Designing a minibinder for a YbhB/YbcL family protein

The target is a YbhB/YbcL family Raf kinase inhibitor-like protein from Gammaproteobacteria.

Target sequence: MKLQVVGSNEYAFLSKDNEFNSFGGNGENKSPELSWTDVPGGTKSFAVTVYDPDAPTGSGFWHWIAYDIPHTVRVLPENSGSNIVANKLNMKQAVSDFGQLGYGGCCPPEGGSPHRYIFCVYALSIESLPVTAETSNAVIRYLIHTNTIQKAEFTTLYKR

Starting binder sequence: RSVQEDFLDLSEANQALAVRIMAYVFGITEDAIRRQIAAGDPRERERVQRGFDEMLEKGFVRLR

Predicted starting complex, target first:
């Protein structure tokens, strides 16, 4: 399985469109378009995550967790991390480390070194995760991990 | 309306969320954020004051 951040290259910088729209940022807070190929047999659904491992929190910073993505999907359009678009795609989203549902954009400390923003797609062996609105994103990530047939990564960078 | 006073009016969950976001955005520890919120000198509180006011304005946290 291969993941692309459409219009980008591995270890390239994300654009201003993907930057968070708060806390010194004036980006558009749009998730980039994602596409994936070479999906393994037995795939019943997908999950997608965006993770900054360079955040000094002891557990990084989770910018996006989407799951229950239909097994027929191969592309998430730009801004799929908004609740309106996610609902139209029949996918679900967890509360990010911003305390809000859906995609929260890049906001690394100003003037610091670039942070990594690791995009992952997970091909899952189950159609739907056994979770509720109260399920923590750590438990959701555990369930993604234990049901993963294959994952693909695409690492991007951002600085401000 | 200092960040010292408003921060104590948050629930514990909202206090933790505010500290986590500011620690990430400013690239410092959560303990450092808490020390800056509690500082007597307004110059030492200046950036956490601005960050916190934005969180209230944009609805990341709510006063009780």
């Amino acid at each position: 399985m291969k993941l692309q951040v459409v219009g980008s290259n591995e270890y390239a910088f994300l654009s201003k469109d993907n930057e968070f729209n708060s806390f010194g940022g004036n980006g558009e807070n749009k998730s980039p378009e994602l596409s994936w190929t070479d999906v393994p047999g037995g795939t019943k659904s997908f999950a997608v995550t965006v993770y900054d491992p360079d955040a000094p929190t002891g557990s990084g910073f989770w910018h996006w967790i989407a799951y229950d993505i239909p097994h027929t999907v191969r592309v998430l359009p730009e801004n799929s991390g908004s609740n309106i678009v996610a609902n139209k795609l029949n996918m679900k989203q967890a509360v990010s480390d911003f305390g809000q549902l859906g995609y929260g954009g890049c906001c690394p400390p100003e003037g610091g070194s670039p942070h990594r923003y690791i995009f992952c797609v997970y091909a899952l062996s189950i159609e739907s995760l056994p979770v509720t609105a109260e399920t923590s994103n750590a438990v959701i990530r555990y369930l993604i991990h234990t049901n993963t047939i294959q994952k693909a990564e695409f690492t991007t960078l951002y600085k401000r | 309306r200092s960040v010292q006073e408003d921060f104590l009016d948050l629930s514990e969950a909202n206090q933790a969320l505010a500290v986590r976001i500011m620690a990430y955005v400013f690239g410092i520890t959560e303990d450092a954020i808490r020390r800056q919120i509690a500082a007597g000198d307004p110059r030492e509180r200046e950036r956490v004051q601005r960050g916190f006011d934005e969180m209230l304005e944009k609805g990341f946290v709510r006063l009780r």

All structures here are computed, and every effect on binding is a prediction drawn from them, not a measurement.

1. What happens when I21L+Y24L puts two leucines into the binder's second helix? The modelled interface deteriorates sharply. In the parent, Ile21 rests against target Phe23 and Phe98, while Tyr24 contacts target Phe61 and hydrogen-bonds to Asp52, His63 and Tyr117. The mutant cannot be placed reliably on the target. Losing tyrosine's ring and hydroxyl is a likely cause, though reshaping position 21 may also matter.

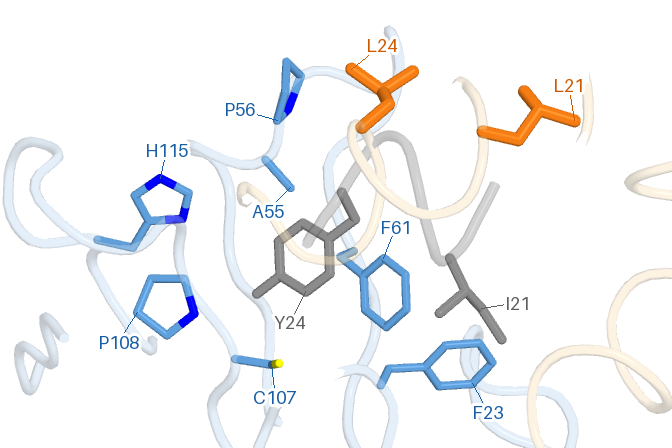
I21L+Y24L, with old side chains in gray, new ones in orange and target residues, including Phe23, Phe61 and Cys107, in blue. These views use one predicted model apiece and draw its polar contacts as dashes; the text follows the consensus of the predictions, so the two can differ.

2. How does A23S+L63R compare with the starting design? It is a far better predicted binder and becomes the parent. Ala23, in helix 2, has no lasting target contact, whereas serine brings a hydroxyl to the edge of target Pro56 and Thr57. Loop position 63 makes no stable contact as either residue. So light a touch does not explain so large a gain, and neither mutation can take the credit alone.

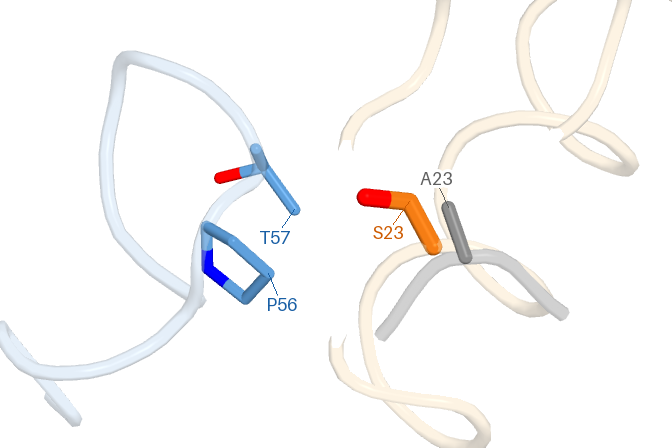
A23S beside target Pro56 and Thr57.

3. What does F26L+G27N do where helix 2 ends? It is predicted to diminish binding greatly, with no dependable binding mode. The parent's Phe26 only grazes target Pro109, and Gly27 brushes Pro56 and Pro109. These contacts explain little, but glycine may ease the turn out of the helix, or the phenylalanine may support the binder's fold.

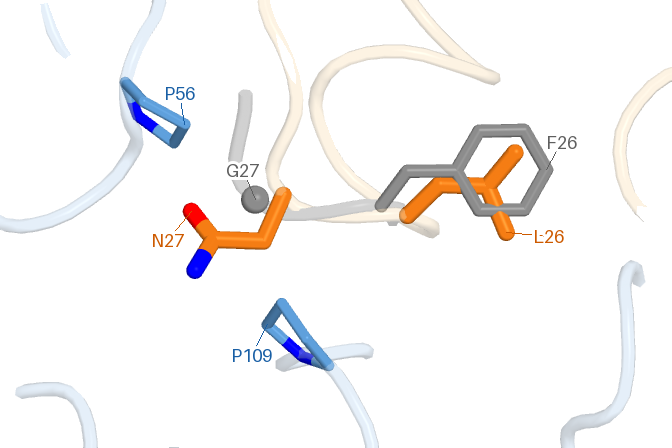
F26L+G27N near target Pro56 and Pro109.

4. How does the binder respond to R20Y+G27I? Its modelled interface deteriorates severely, and its placement becomes uncertain. Arg20, in helix 2, lies against target Phe61 and holds Asp97 through a salt bridge and a backbone hydrogen bond. Tyrosine cannot supply that positive charge, and a branched isoleucine may strain the loop at position 27.

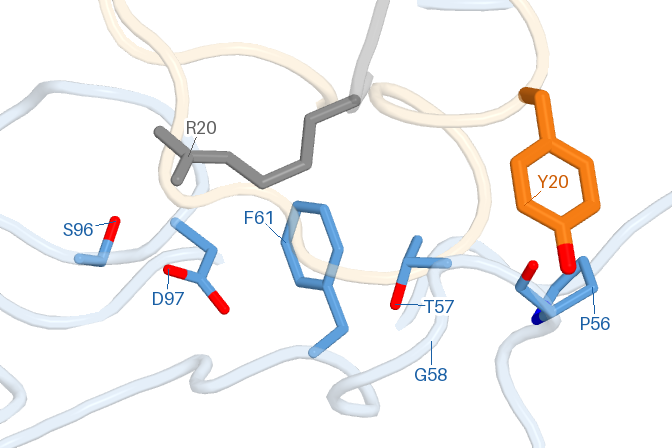
R20Y laid onto the parent's pose, near target Thr57, Phe61 and Asp97.

5. What follows from L17R+G51A, in helices 2 and 4? The modelled interface improves, and both mutations carry forward. Arg17 covers target Phe98 and Gly99 as leucine did, and Ala51, like glycine, only skims target Phe23. Elsewhere, binder Arg20 gains contact with target Thr57, Ile21 reaches Phe61, and Ser23 hydrogen-bonds to the Pro56 backbone. Arg20 also loses its bond to the target Asp97 backbone, and Tyr24 lets go of Asp52. The gain may reflect a subtle reseating of helix 2, caused by either mutation or both.

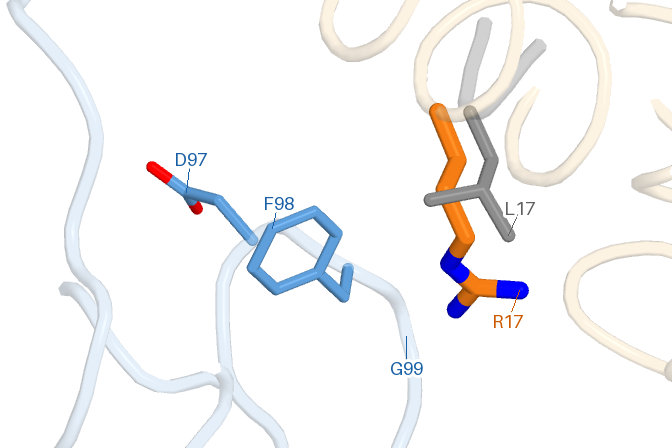
L17R beside target Asp97, Phe98 and Gly99.

6. Where does R17L+V25P leave the design? It is a much poorer predicted binder, with no trustworthy bound arrangement. The parent's Arg17 meets target Phe98 and Gly99, and its Val25 leans on target Phe23. Earlier designs dock with Leu17, so suspicion falls on proline, which lacks a backbone amide hydrogen and may distort helix 2.

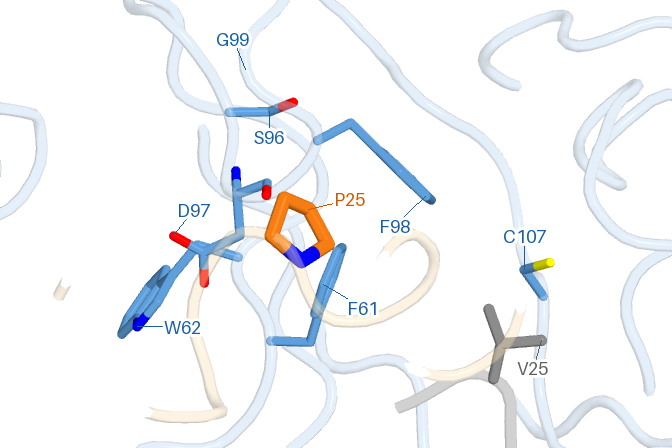
V25P overlaid on the parent's pose, with target residues including Phe61, Phe98 and Cys107.

7. What is the effect of I21K+E30D? The pair is predicted to diminish binding steeply, leaving the complex poorly defined. Binder Ile21 sits among target Phe23, Phe61 and Phe98, an oily setting where burying lysine's charge is probably costly. Glu30, in helix 3, touches target Thr57, which the shorter aspartate may struggle to reach.

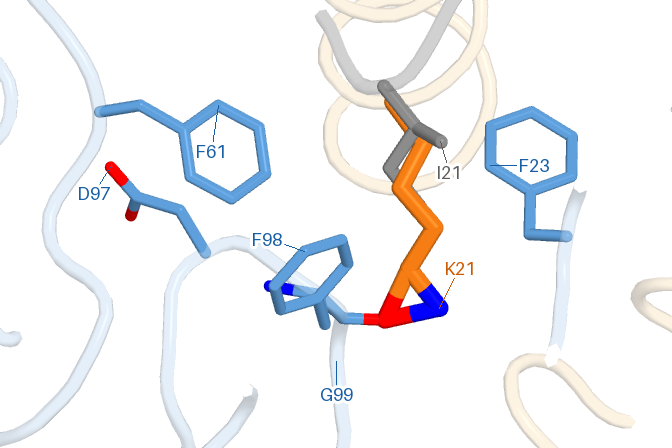
I21K among target Phe23, Phe61 and Phe98.

8. How does helix 4 take E54L+M55R? The modelled interface deteriorates badly, and no clear docking emerges. Both original residues press against target Phe23, and Glu54 also hydrogen-bonds to its backbone. Leucine's side chain cannot make that bond, while arginine puts a charge where methionine offers a nonpolar surface. Either could account for the loss.

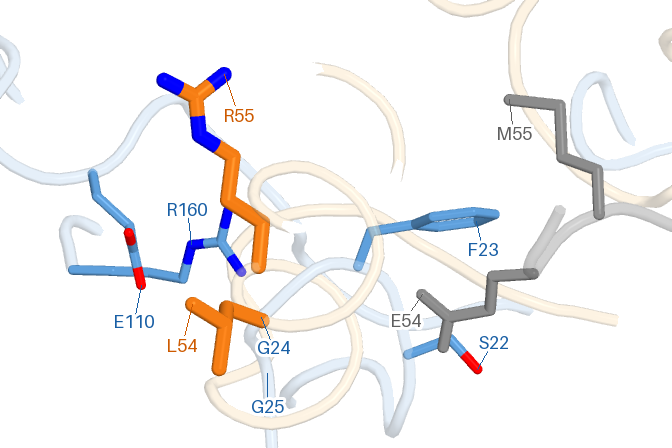
E54L+M55R superimposed on the parent's pose, near target Ser22, Phe23 and Gly24.

9. What comes of Y24D+I28T? The result is a far poorer predicted binder whose position on the target is unresolved. The parent's Tyr24 nestles among target Ala55, Phe61, His63, Cys107, Pro108 and His115, hydrogen-bonding to His63, Tyr117 and the Cys107 backbone. A short, charged aspartate probably cannot fill that pocket. Loop residue Ile28 has only a glancing contact with target Pro56, though its replacement may contribute.

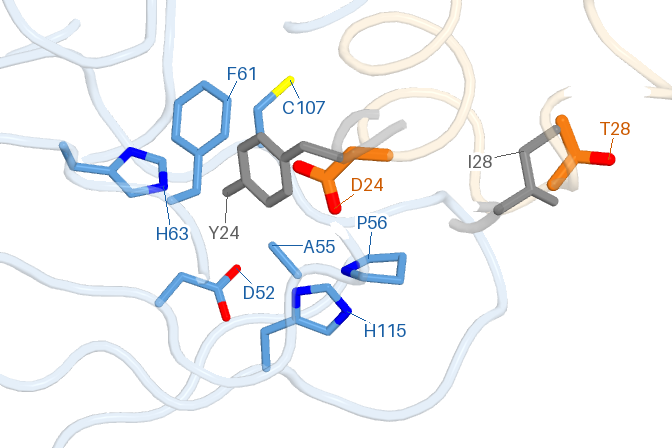
Y24D+I28T with target residues including Asp52, Pro56, Phe61 and His63.

10. What do the larger hydrophobic side chains of I21F+V25M bring? They are predicted to diminish binding substantially, and the model finds no convincing fit. In the parent, both positions contact target Phe23, and Ile21 also meets Phe61 and Phe98. The mutations keep the nonpolar character, so the likely problem is size or shape at one or both sites.

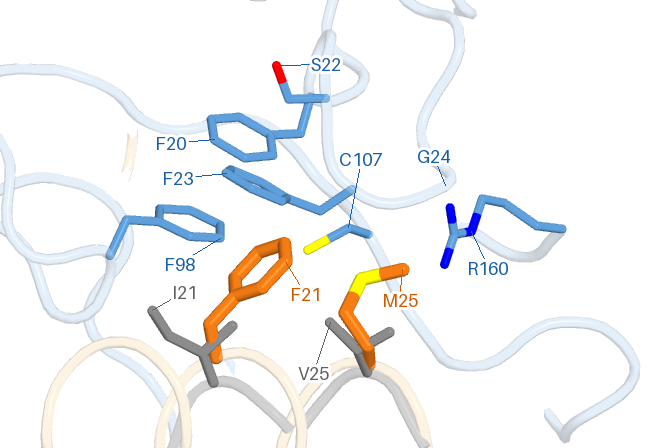
I21F+V25M near target Phe23, Phe98 and Cys107.

11. What if R17L+S23A restores two starting residues? The modelled interface deteriorates markedly, although the binder still docks. Leu17 keeps the contacts with target Phe98 and Gly99, but Ala23 loses serine's hydrogen bond to the Pro56 backbone. Binder Arg20 parts from target Thr57 and Ile21 from Phe61, while Tyr24 trades its Cys107 backbone bond for one to Asp52. This undoes much of the shift in design 5, suggesting that Arg17, Ser23 or both help seat the helix.

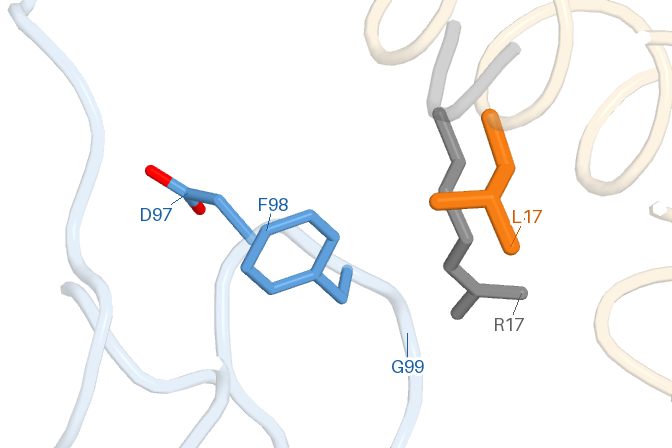
R17L beside target Asp97, Phe98 and Gly99.

12. How does A51L+F52L, in helix 4, fare? It is predicted to boost binding, and this design becomes the parent. Where Ala51 scarcely reaches target Phe23, Leu51 settles against the ring. Position 52 has no persistent target contact before or after, and binder Phe60 loses a contact with target Ser22. Fuller burial of Phe23 is a plausible explanation, though F52L could act through the binder's own core.

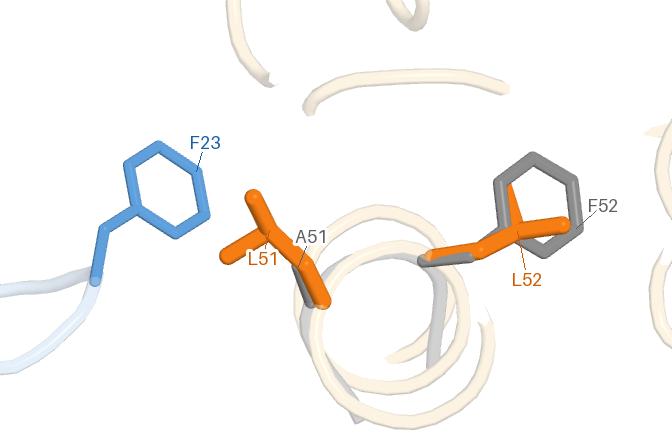
A51L+F52L shown with target Phe23.

13. What does V25Y+L51K make of the new parent? A much poorer predicted binder, with no settled orientation. Binder Val25 and Leu51 both offer nonpolar surfaces to target Phe23. Tyrosine may be too bulky for the first site, and lysine brings a charge to the second that may resist burial.

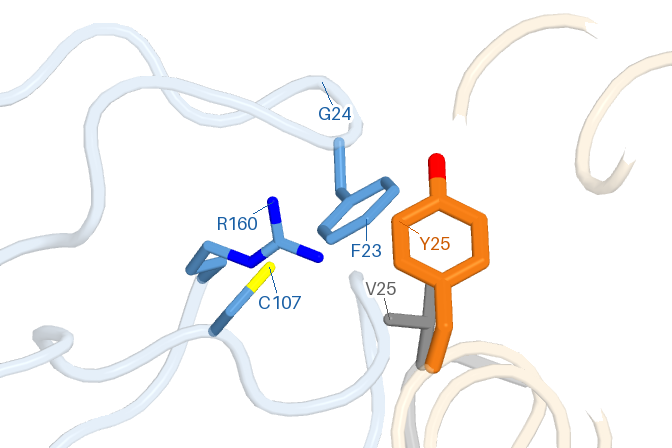
V25Y near target Phe23, Gly24, Cys107 and Arg160.

14. How does E30N+F60L affect the interface? Predicted binding is essentially unchanged, so the parent stays. Asn30 keeps the contact with target Thr57 and adds a hydrogen bond to its backbone. In the binder's last loop, Leu60 retains target Phe23, Phe98 and Gln100 but loses Phe20. Binder Lys58 picks up Phe20 and switches its hydrogen bond from target Ser22 to Asn21, while Glu54 bonds to Ser22. The gains and losses appear to balance.

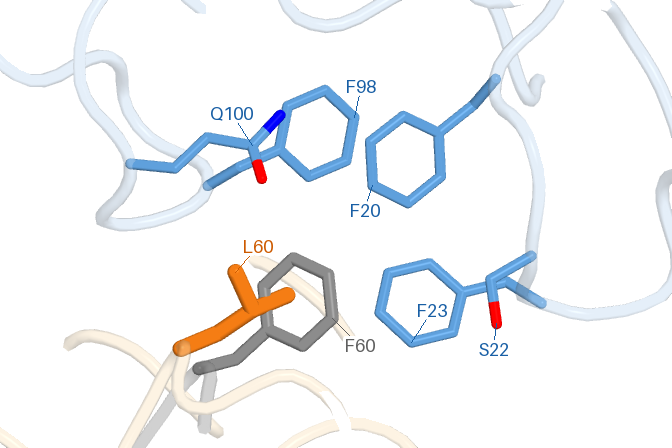
F60L among target Phe20, Phe23, Phe98 and Gln100.

15. What happens with two valines, E54V+M55V? The modelled interface deteriorates drastically, leaving no credible placement. Valine probably lacks the reach of Glu54 and Met55 toward target Phe23, cannot replace glutamate's hydrogen bond, and is less at home in a helix. As in design 8, the two positions change together, so their roles cannot be separated.

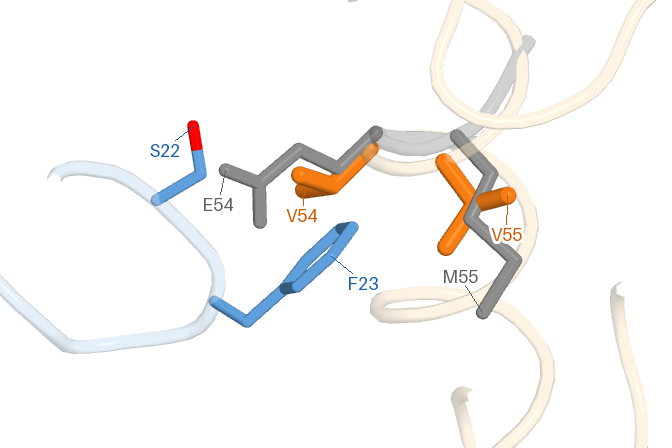
E54V+M55V laid onto the parent's pose, beside target Ser22 and Phe23.

16. How do the polar swaps R17N+S23H play out? They are predicted to diminish binding heavily, and the bound geometry is uncertain. Asparagine lacks the long chain that Arg17 lays over target Phe98 and Gly99. Histidine may be too large to take serine's place against the target Pro56 backbone.

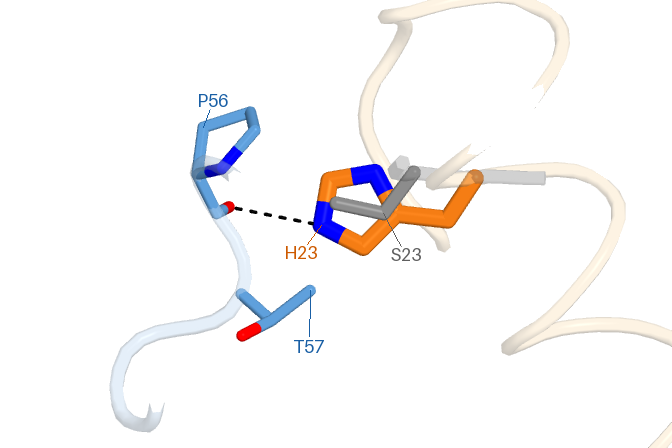
S23H beside target Pro56 and Thr57.

17. What does V25F+E30D yield? It gives a far poorer predicted binder, though one that still docks. Phe25 keeps valine's contact with target Phe23 and adds Cys107, while Asp30 only brushes Pro56 and Thr57. Binder Tyr24 loses target His115 but gains a hydrogen bond to Asp52, and Arg20 gains one to the target Gly60 backbone. The contacts do not readily explain so large a drop, although crowding at 25 or shorter reach at 30 may contribute.

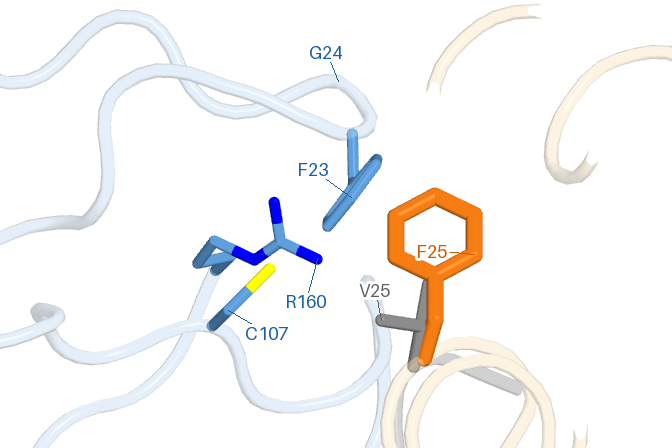
V25F near target Phe23, Gly24, Cys107 and Arg160.

Design 12 ranks highest overall and is a far better predicted binder than the start, with a confidently modelled interface. Relative to the starting sequence, it carries L17R+A23S+G51L+F52L+L63R.

Final binder sequence: RSVQEDFLDLSEANQARAVRIMSYVFGITEDAIRRQIAAGDPRERERVQRLLDEMLEKGFVRRR

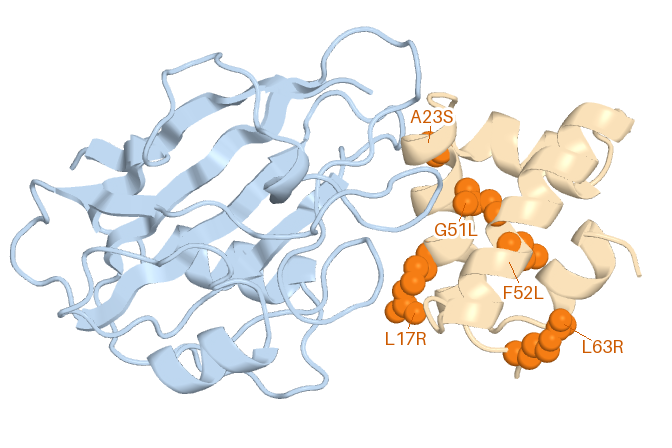
The final complex, with the target in pale blue, the binder in pale orange and side chains that differ from the start as orange spheres.

So what does this target want from a binder? On helix 2, the predictions favor a tyrosine at 24, whose ring fills the pocket by target Phe61 and whose hydroxyl reaches His63 and Tyr117. They favor compact, branched hydrophobes at 21 and 25 against the target's phenylalanines. Around these sit an arginine at 20 to pair with target Asp97, a long arginine at 17 over Phe98, and a small hydrogen-bond donor, serine, at 23 for the Pro56 backbone.

On helix 4, the models favor surrounding target Phe23 with Leu51, Glu54 and Met55, with Lys58 hydrogen-bonding nearby. The edges allow some freedom, since binder Asn30 and Leu60 together do about as well as Glu30 and Phe60.

The predictions argue against charge at binder positions 21, 51 and 55, extra bulk at 21, 23 and 25, proline within helix 2, aspartate at 30, and replacing Arg20, Tyr24, Gly27 or Glu54. Because every design changes two residues at once, each of these single-position preferences remains an inference.